Engineer: Let's take this design one trial at a time. The target is a CYTH domain-containing protein from Archaea, possibly one domain of a longer chain. Here are the starting sequences.
Target: MPEHMEIERRFIVDGREAKPWRAVGEAVSIEQHYGVGEWLSVEGDTLTHGGEVVAALGEQQRRHLNEVSDWTTRLRRKNATYTLTYKSRLSKDTSLELEWTVASEMAEQLLENGPFPSVRKTRYVVTRPDGFIWEVDEFEGALAGLVLAEVELQSSDQLVTMPEWVGHEITGLGSWSNRALAETLARESA
Starting binder, a nanobody: QVQLVESGGGLVQSGDSLRLSCTASGRTSGIFSMGWYRQAPGKRRELVADIIFGEYISYADSVKGRFTISRDNTKDTVYLQMNSLKPEDTAVYYCNAYVLRESRLYWGKGTQVTVSS

The two are predicted to dock like this:
Amino acid sequence: MPEHMEIERRFIVDGREAKPWRAVGEAVSIEQHYGVGEWLSVEGDTLTHGGEVVAALGEQQRRHLNEVSDWTTRLRRKNATYTLTYKSRLSKDTSLELEWTVASEMAEQLLENGPFPSVRKTRYVVTRPDGFIWEVDEFEGALAGLVLAEVELQSSDQLVTMPEWVGHEITGLGSWSNRALAETLARESA
Amino acid sequence: QVQLVESGGGLVQSGDSLRLSCTASGRTSGIFSMGWYRQAPGKRRELVADIIFGEYISYADSVKGRFTISRDNTKDTVYLQMNSLKPEDTAVYYCNAYVLRESRLYWGKGTQVTVSS
Repeated sequence: MPEHMEIERRFIVDGREAKPWRAVGEAVSIEQHYGVGEWLSVEGDTLTHGGEVVAALGEQQRRHLNEVSDWTTRLRRKNATYTLTYKSRLSKDTSLELEWTVASEMAEQLLENGPFPSVRKTRYVVTRPDGFIWEVDEFEGALAGLVLAEVELQSSDQLVTMPEWVGHEITGLGSWSNRALAETLARESA
Repeated sequence: QVQLVESGGGLVQSGDSLRLSCTASGRTSGIFSMGWYRQAPGKRRELVADIIFGEYISYADSVKGRFTISRDNTKDTVYLQMNSLKPEDTAVYYCNAYVLRESRLYWGKGTQVTVSS
């Protein structure tokens, strides 16, 4: 698998009364903020905020940052860990993703430049009998009631047994992306 | 419960236009998205277009520039304007709606669109 490539399929979860993913999945609290890259600069081998180092760049990450111009940028808080992501979509199911762990103090400084378009969700990580890892996201706040699921793949042509709670596939539909949802919420509150 | 009723399908010639409509009724206050999917014989149902919050729109690549999704000033009716129709657009067109409170997709019964060469 090429470095920094992620392949995934996305689904709406059918709104059953039972939520079996909760019983077997590990819950993770997630908050995601979009557009943070507007406040970051590439300086030599680093990403910086106001001259302070946010992340060190590997050689291939630096090349991707020079070659790609259509990044979606995101700061994610996952429980107590902050991750900065630069994501560019390559195809319906495949994205280029660059990621760095960010110190909490720097993440909080970045967030002071907000408010940013944001979503909150609880993610349940479920390993199925076929070995595939599913991430079931229950959205919160104004999106409460929205449940989406993702399965990570090693290749686009893998056969995946669908859990009974999976509804219609939405892979590659931009209107259902976390970024689009966050931007829509930001406009509703303005 | 939400019920969806499609209308506007028919038989047309290649190059013609059609306008589909879909009206939701029942407990419609929680509708988060509405959209159009289509299913040709022997194929899987595929997205055509959708609207989230009535504002954020996606199109399938195969229809971009030819089809336009829209809604009236209420949030309960969406339209699909289909221009420059091709025989490949022949399918049953289904409306759907996602209701947040129920975490559920609702589907209409579909309307047939047939494009002759």
Where does the binder sit?

Analyst: Its three loops cover a patch built from target helix residues such as S175, W176, L181 and T184, with the loops around L143 to L146 and V13 to G15 alongside. Binder F32 packs on target L143, L146, W176 and L181, while Y98 packs on I12, L146 and W176 and hydrogen-bonds to the backbone of G145 and V147. D50 and S58 hydrogen-bond to S175, D50 also to W176. Binder E55 lies near target E188, a like-charge neighbor. Residues are numbered straight along each chain, not by an antibody scheme. Structures and binding outcomes here are all computed from predicted interfaces; nothing has been measured.

Engineer: First trial: D to S at position 50 and S to N at position 58, both in CDR2. D50 hydrogen-bonds to target S175 and W176, and S58 to the side chain and backbone of S175. Is the double variant a stronger binder than the current lead, or a weaker one?

Analyst: A weaker one, by prediction, so the starting design stays the current lead. S50 has only slight contact with S175 and W176, and N58 packs on L173 without the old hydrogen bonds. The likely reason is lost polar pairing around S175, though the two swaps can't be separated.

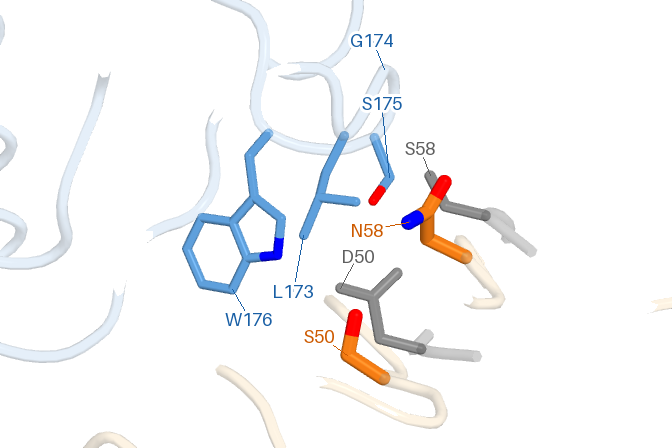
Close-up of D50S and S58N near target residues L173, G174, S175 and W176, with old side chains in gray, new ones in orange and the target in blue. Each close-up shows one of several predicted models, with close polar atoms joined by dashes; the description keeps to bonds found in a majority of the models.

Engineer: Next, a single swap in CDR3: L to F at position 100. L100 packs on target L146. Does that render the binder less effective?

Analyst: Yes, much less effective in the prediction, and the current lead is unchanged. The model doesn't settle on a trustworthy pose, so there are no new contacts to read. Both side chains are greasy, so size is the likelier problem: the larger ring may not fit beside L146.

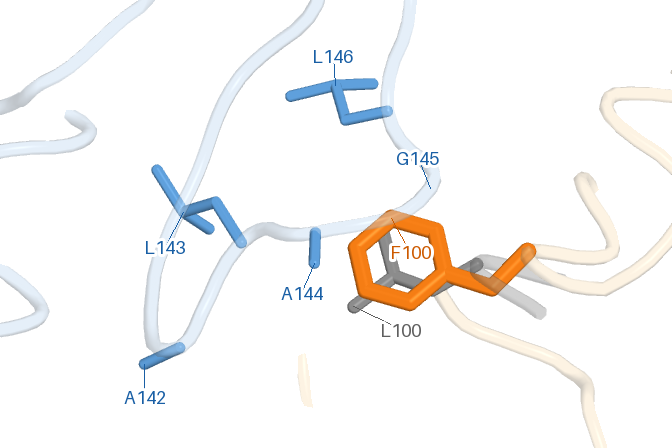
Close-up of L100F near target residues A142, L143, A144, G145 and L146.

Engineer: This trial pairs D to N at position 50 with Y to D at position 98. D50 holds its hydrogen bonds to S175 and W176; Y98 packs on I12, L146 and W176 and bonds to the backbone of G145 and V147. Does the association become less stable?

Analyst: Yes, far less stable as predicted, and the lead stands. Again the variant's placement is too uncertain to list contacts. An acid at 98 probably suits the greasy surface of I12 and L146 poorly, but the swap at 50 may contribute too.

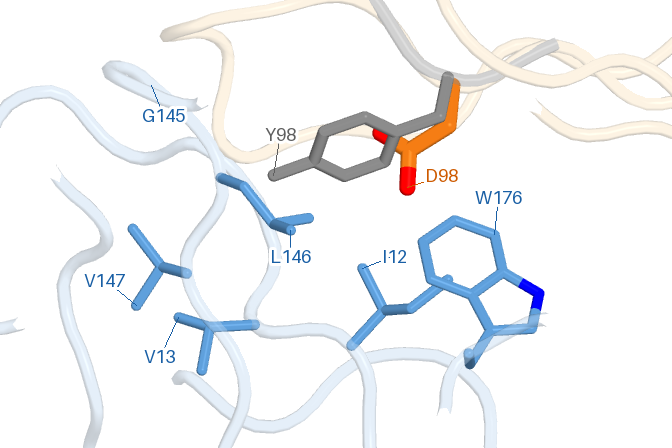
Close-up of Y98D, laid onto the earlier design's pose, near target residues I12, V13, G145, L146, V147 and W176.

Engineer: Now L to R at position 100 with S to G at position 103. L100 packs on L146, and S103 hydrogen-bonds to the backbone of G145. Does the pair improve binding, or is it a liability?

Analyst: It's a liability, and a large one by prediction, so nothing is carried forward. No reliable pose emerges. The pair puts a charge where a greasy side chain met L146 and removes the serine side chain that reached G145; either loss could matter.

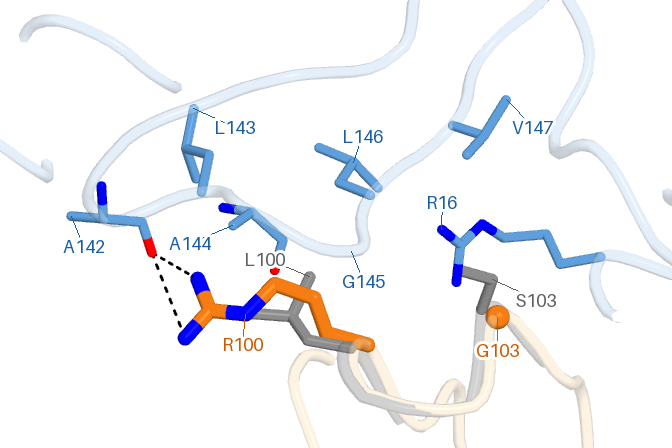
Close-up of L100R and S103G near target residues R16, A142, L143, A144, G145, L146 and V147.

Engineer: The next trial has Y to N at position 56 and S to L at position 103. Y56 packs on S175 and A180; S103 has that bond to the G145 backbone. Stronger than the current lead, or weaker?

Analyst: Weaker, the predictions say, and the lead remains the starting design. N56 actually gains hydrogen bonds, to T184, R187 and the backbone of A180, and still packs on S175. L103 packs on V147 and makes a backbone-to-backbone hydrogen bond with G15. Elsewhere, though, Y98 loses its bond to the G145 backbone and L105 its packing on I12. Those losses may outweigh the gains, but which swap causes them is unclear.

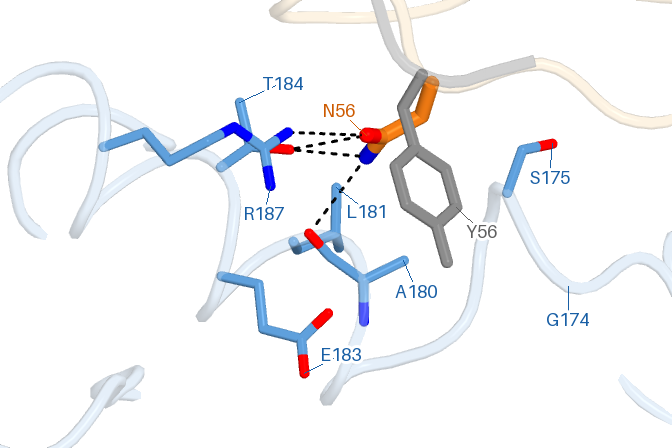
Close-up of Y56N near target residues G174, S175, A180, L181, E183, T184 and R187.

Engineer: One swap this time: S to D at position 58. S58 hydrogen-bonds to S175, through both its side chain and its backbone. Is the binder less effective with aspartate?

Analyst: No, it's predicted to be more effective, and S58D becomes the current lead. D58 keeps both bonds to S175, adds one to the backbone of G174, and packs on L173 and S175. An acidic side chain seems able to satisfy more of this polar stretch than serine's small hydroxyl, and here no other swap shares the credit.

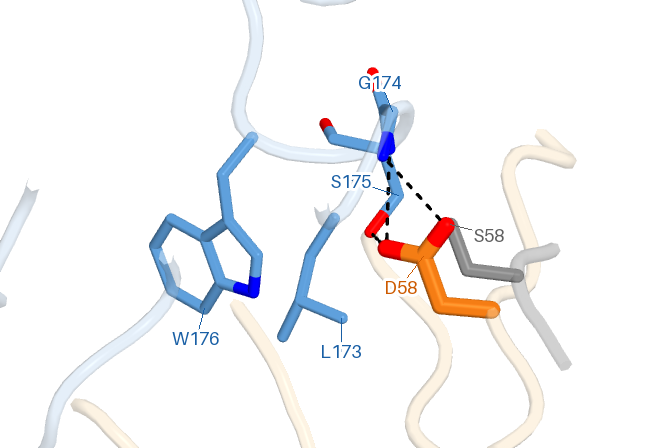
Close-up of S58D near target residues L173, G174, S175 and W176.

Engineer: On that new lead, E to K at position 55 and Y to H at position 98. E55 now forms a salt bridge with target R187, and Y98 packs on I12 and L146 and bonds to the backbone of G145 and V147. Is the association less stable?

Analyst: Yes, much less stable in the model, so S58D is still the lead. K55 sits near R187, like charge to like, though it does pair with E188. H98 keeps only its packing on I12. A few contacts appear elsewhere, including L100 on L143. The losses at 98 and the repulsion at 55 are both plausible causes, and this trial can't rank them.

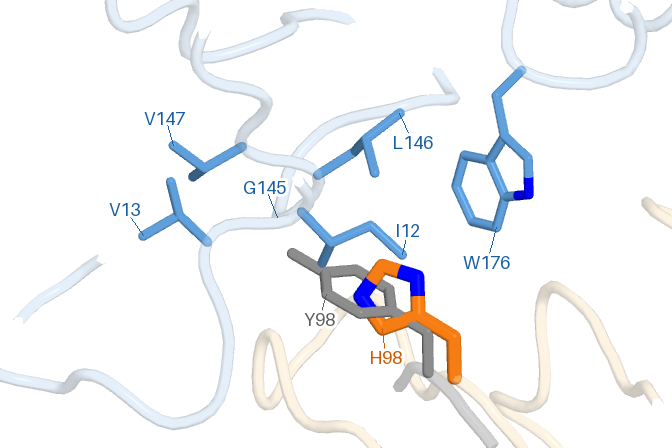
Close-up of Y98H near target residues I12, V13, G145, L146, V147 and W176.

Engineer: S to Y at position 103, alone. S103 packs on R16 and hydrogen-bonds to the backbone of G145. Does it improve binding, or is it a liability?

Analyst: A serious liability, by prediction, and the lead doesn't change. Y103 touches more of the target, packing on G15, K19, G145 and V147, but gives up the hydrogen bond to G145. The added contacts don't explain so large a drop; perhaps the spot is simply too tight for a big ring.

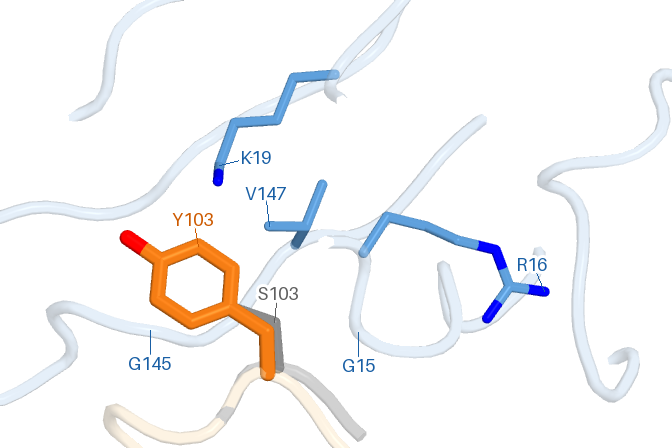
Close-up of S103Y near target residues G15, R16, K19, G145 and V147.

Engineer: Two phenylalanines next: F to Y at position 32 and F to Y at position 53. F32 packs on L143, L146, W176 and L181, while F53 only grazes T184. Stronger or weaker than the current lead?

Analyst: Much weaker, as predicted, and the lead holds. Y32 keeps L143, W176 and L181 but loses L146; Y53 packs on E188, and binder Y37 gains a hydrogen bond to H168. Placing a polar hydroxyl in the greasy pocket around F32 may cost something, but the contacts alone don't account for the size of the fall.

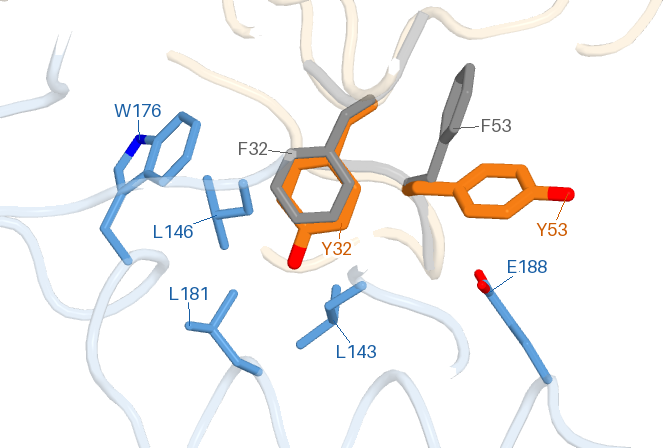
Close-up of F32Y and F53Y near target residues L143, L146, W176, L181 and E188.

Engineer: Then Y to W at position 98 with S to T at position 103. Y98 packs on I12 and L146 and bonds to the G145 and V147 backbone; S103 packs on R16 and also bonds to the G145 backbone. Does this pair make the binder less effective?

Analyst: Yes, far less effective in the predictions, so neither swap is kept. The pose is too unsure to give contacts. Tryptophan is aromatic but bulkier, and lacks tyrosine's hydroxyl, which may be why it's a poor stand-in. Threonine's extra bulk could also play a part.

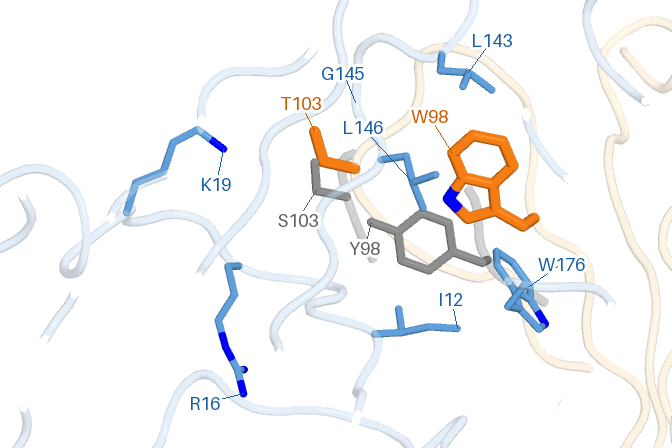
Close-up of Y98W and S103T near target residues I12, R16, K19, L143, G145, L146 and W176.

Engineer: Now D to T at position 50 and S to A at position 103. D50 bonds to S175 and W176; S103 packs on R16 and bonds to the G145 backbone. Is the association less stable?

Analyst: Yes, it's predicted to be less stable, and S58D stays in front. T50 has weak contact with L173, S175 and W176, and A103 has equally light contact with V13, D14, G15 and G145. Y98 also loses its bond to the V147 backbone. The shared theme is probably lost hydrogen bonding, with the blame undivided.

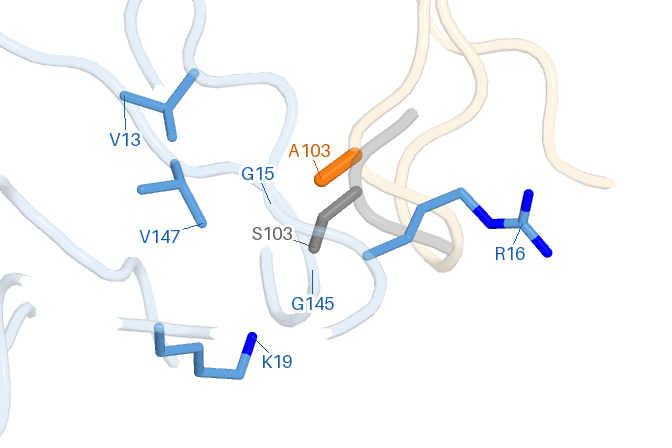
Close-up of S103A near target residues V13, G15, R16, K19, G145 and V147.

Engineer: Position 50 on its own, then: D to R. The aspartate still hydrogen-bonds to S175 and W176. Improvement or liability?

Analyst: A large liability by prediction; the lead is untouched. The model finds no dependable placement for the variant. Arginine is longer and reverses the charge, so it probably can't replace a compact acid here.

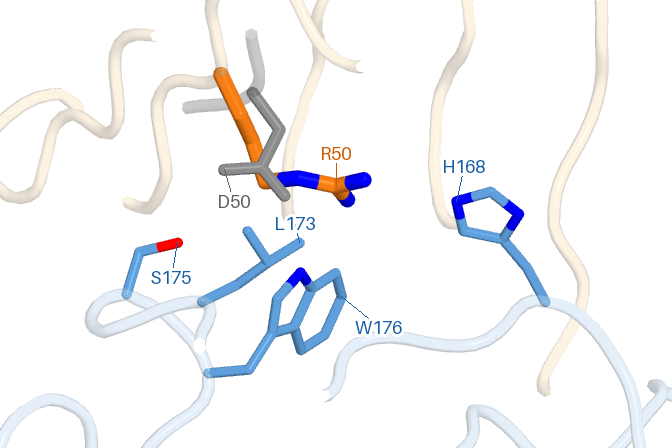
Close-up of D50R near target residues H168, L173, S175 and W176.

Engineer: Next trial: S to W at position 33, in CDR1, and G to I at position 54, in CDR2. S33 packs on W176, and G54 has no steady contact with the target. Stronger than the current lead, or weaker?

Analyst: Far stronger, the predictions say, so both swaps are carried forward into a new lead. W33 packs on L146, S175, W176 and L181 and hydrogen-bonds to the backbone of S175. I54 still has no steady contact. F32 gives up W176 and L181. A broad aromatic side chain suits this greasy surface, so W33 is the likelier source of the gain, but no trial tests it without I54.

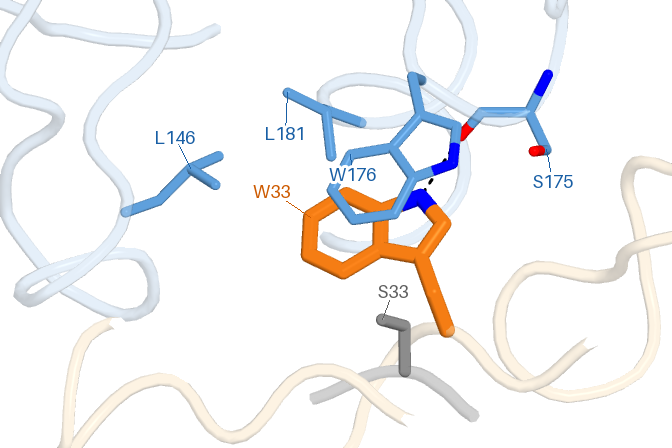
Close-up of S33W near target residues L146, S175, W176 and L181.

Engineer: On that lead, D to E at position 58 and L to T at position 105. D58 packs on L173 and G174 and hydrogen-bonds to S175 and the G174 and S175 backbone; L105 packs on I12 and H168. Is the binder less effective?

Analyst: Yes, much less effective by prediction, and the lead is kept. E58 retains those bonds, while T105 loses its packing and makes a backbone hydrogen bond to D14. W33 also loses its bond to the S175 backbone. Losing a greasy side chain at 105 may hurt, but the longer acid at 58 isn't cleared.

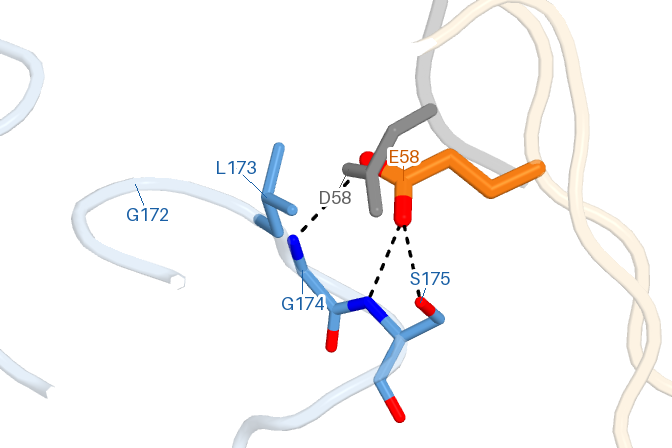
Close-up of D58E near target residues G172, L173, G174 and S175.

Engineer: Two CDR2 neighbors: I to L at position 52 and F to R at position 53. I52 packs on S175 and T184, F53 on T184 and E188. Is the association less stable?

Analyst: No, it's predicted to be more stable, and the pair joins the lead. L52 packs on S175, A180 and L181. R53 still packs on T184 and E188 and adds a salt bridge with E188. D50 loses its bond to W176 but keeps S175. Opposite charges meeting at E188 are a plausible reason, with L52 possibly helping.

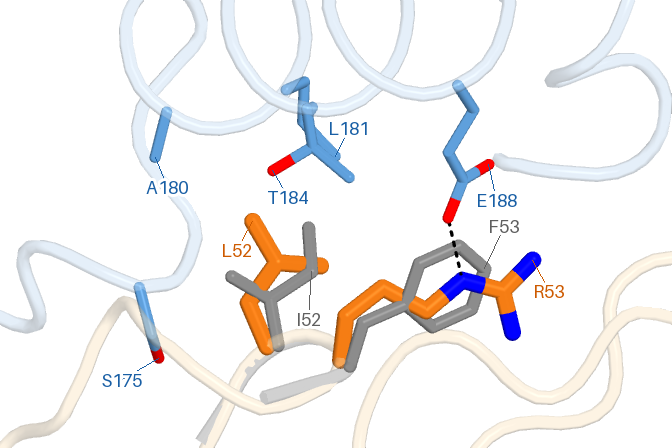
Close-up of I52L and F53R near target residues S175, A180, L181, T184 and E188.

Engineer: So what is the overall best?

Analyst: This last lead, carrying S33W, I52L, F53R, G54I and S58D. It's predicted to bind far better than the starting design, in a confidently modelled pose.
Final binder: QVQLVESGGGLVQSGDSLRLSCTASGRTSGIFWMGWYRQAPGKRRELVADILRIEYIDYADSVKGRFTISRDNTKDTVYLQMNSLKPEDTAVYYCNAYVLRESRLYWGKGTQVTVSS

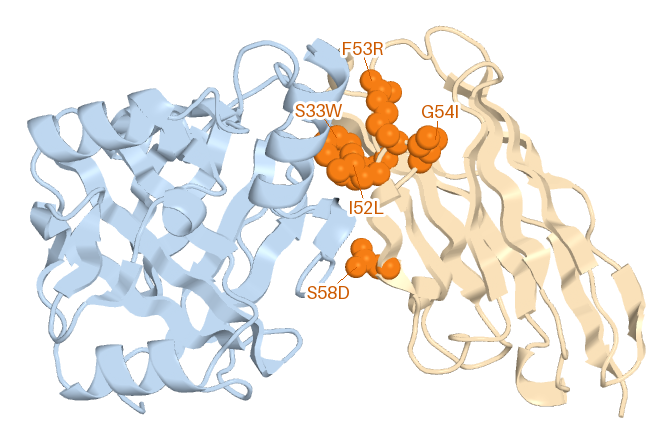
The whole final complex, with the target in pale blue, the binder in pale orange and the side chains that differ from the start as orange spheres.

Engineer: What does this target want from a binder?

Analyst: The predictions favor greasy side chains over its greasy patch: F at 32, W at 33 and L at 100, with L at 105 beside H168. Y at 98 should stay, since D, H and W all score far worse there, though always alongside another swap. Around S175 they favor compact acids: D at 58, supported by a single swap, and D at 50, where R alone fares far worse and S, N and T do poorly in pairs. At the charged edge, E at 55 can meet R187 and R at 53 can meet E188. Position 103 favors a small serine: Y alone is far worse, and G, L, T and A do no better in pairs. What to avoid is bulk at 100 or 103, positive charge at 50, and loss of the tyrosine at 98. The gain with W33 still comes with I54, and that with R53 comes with L52, so those lessons remain tentative.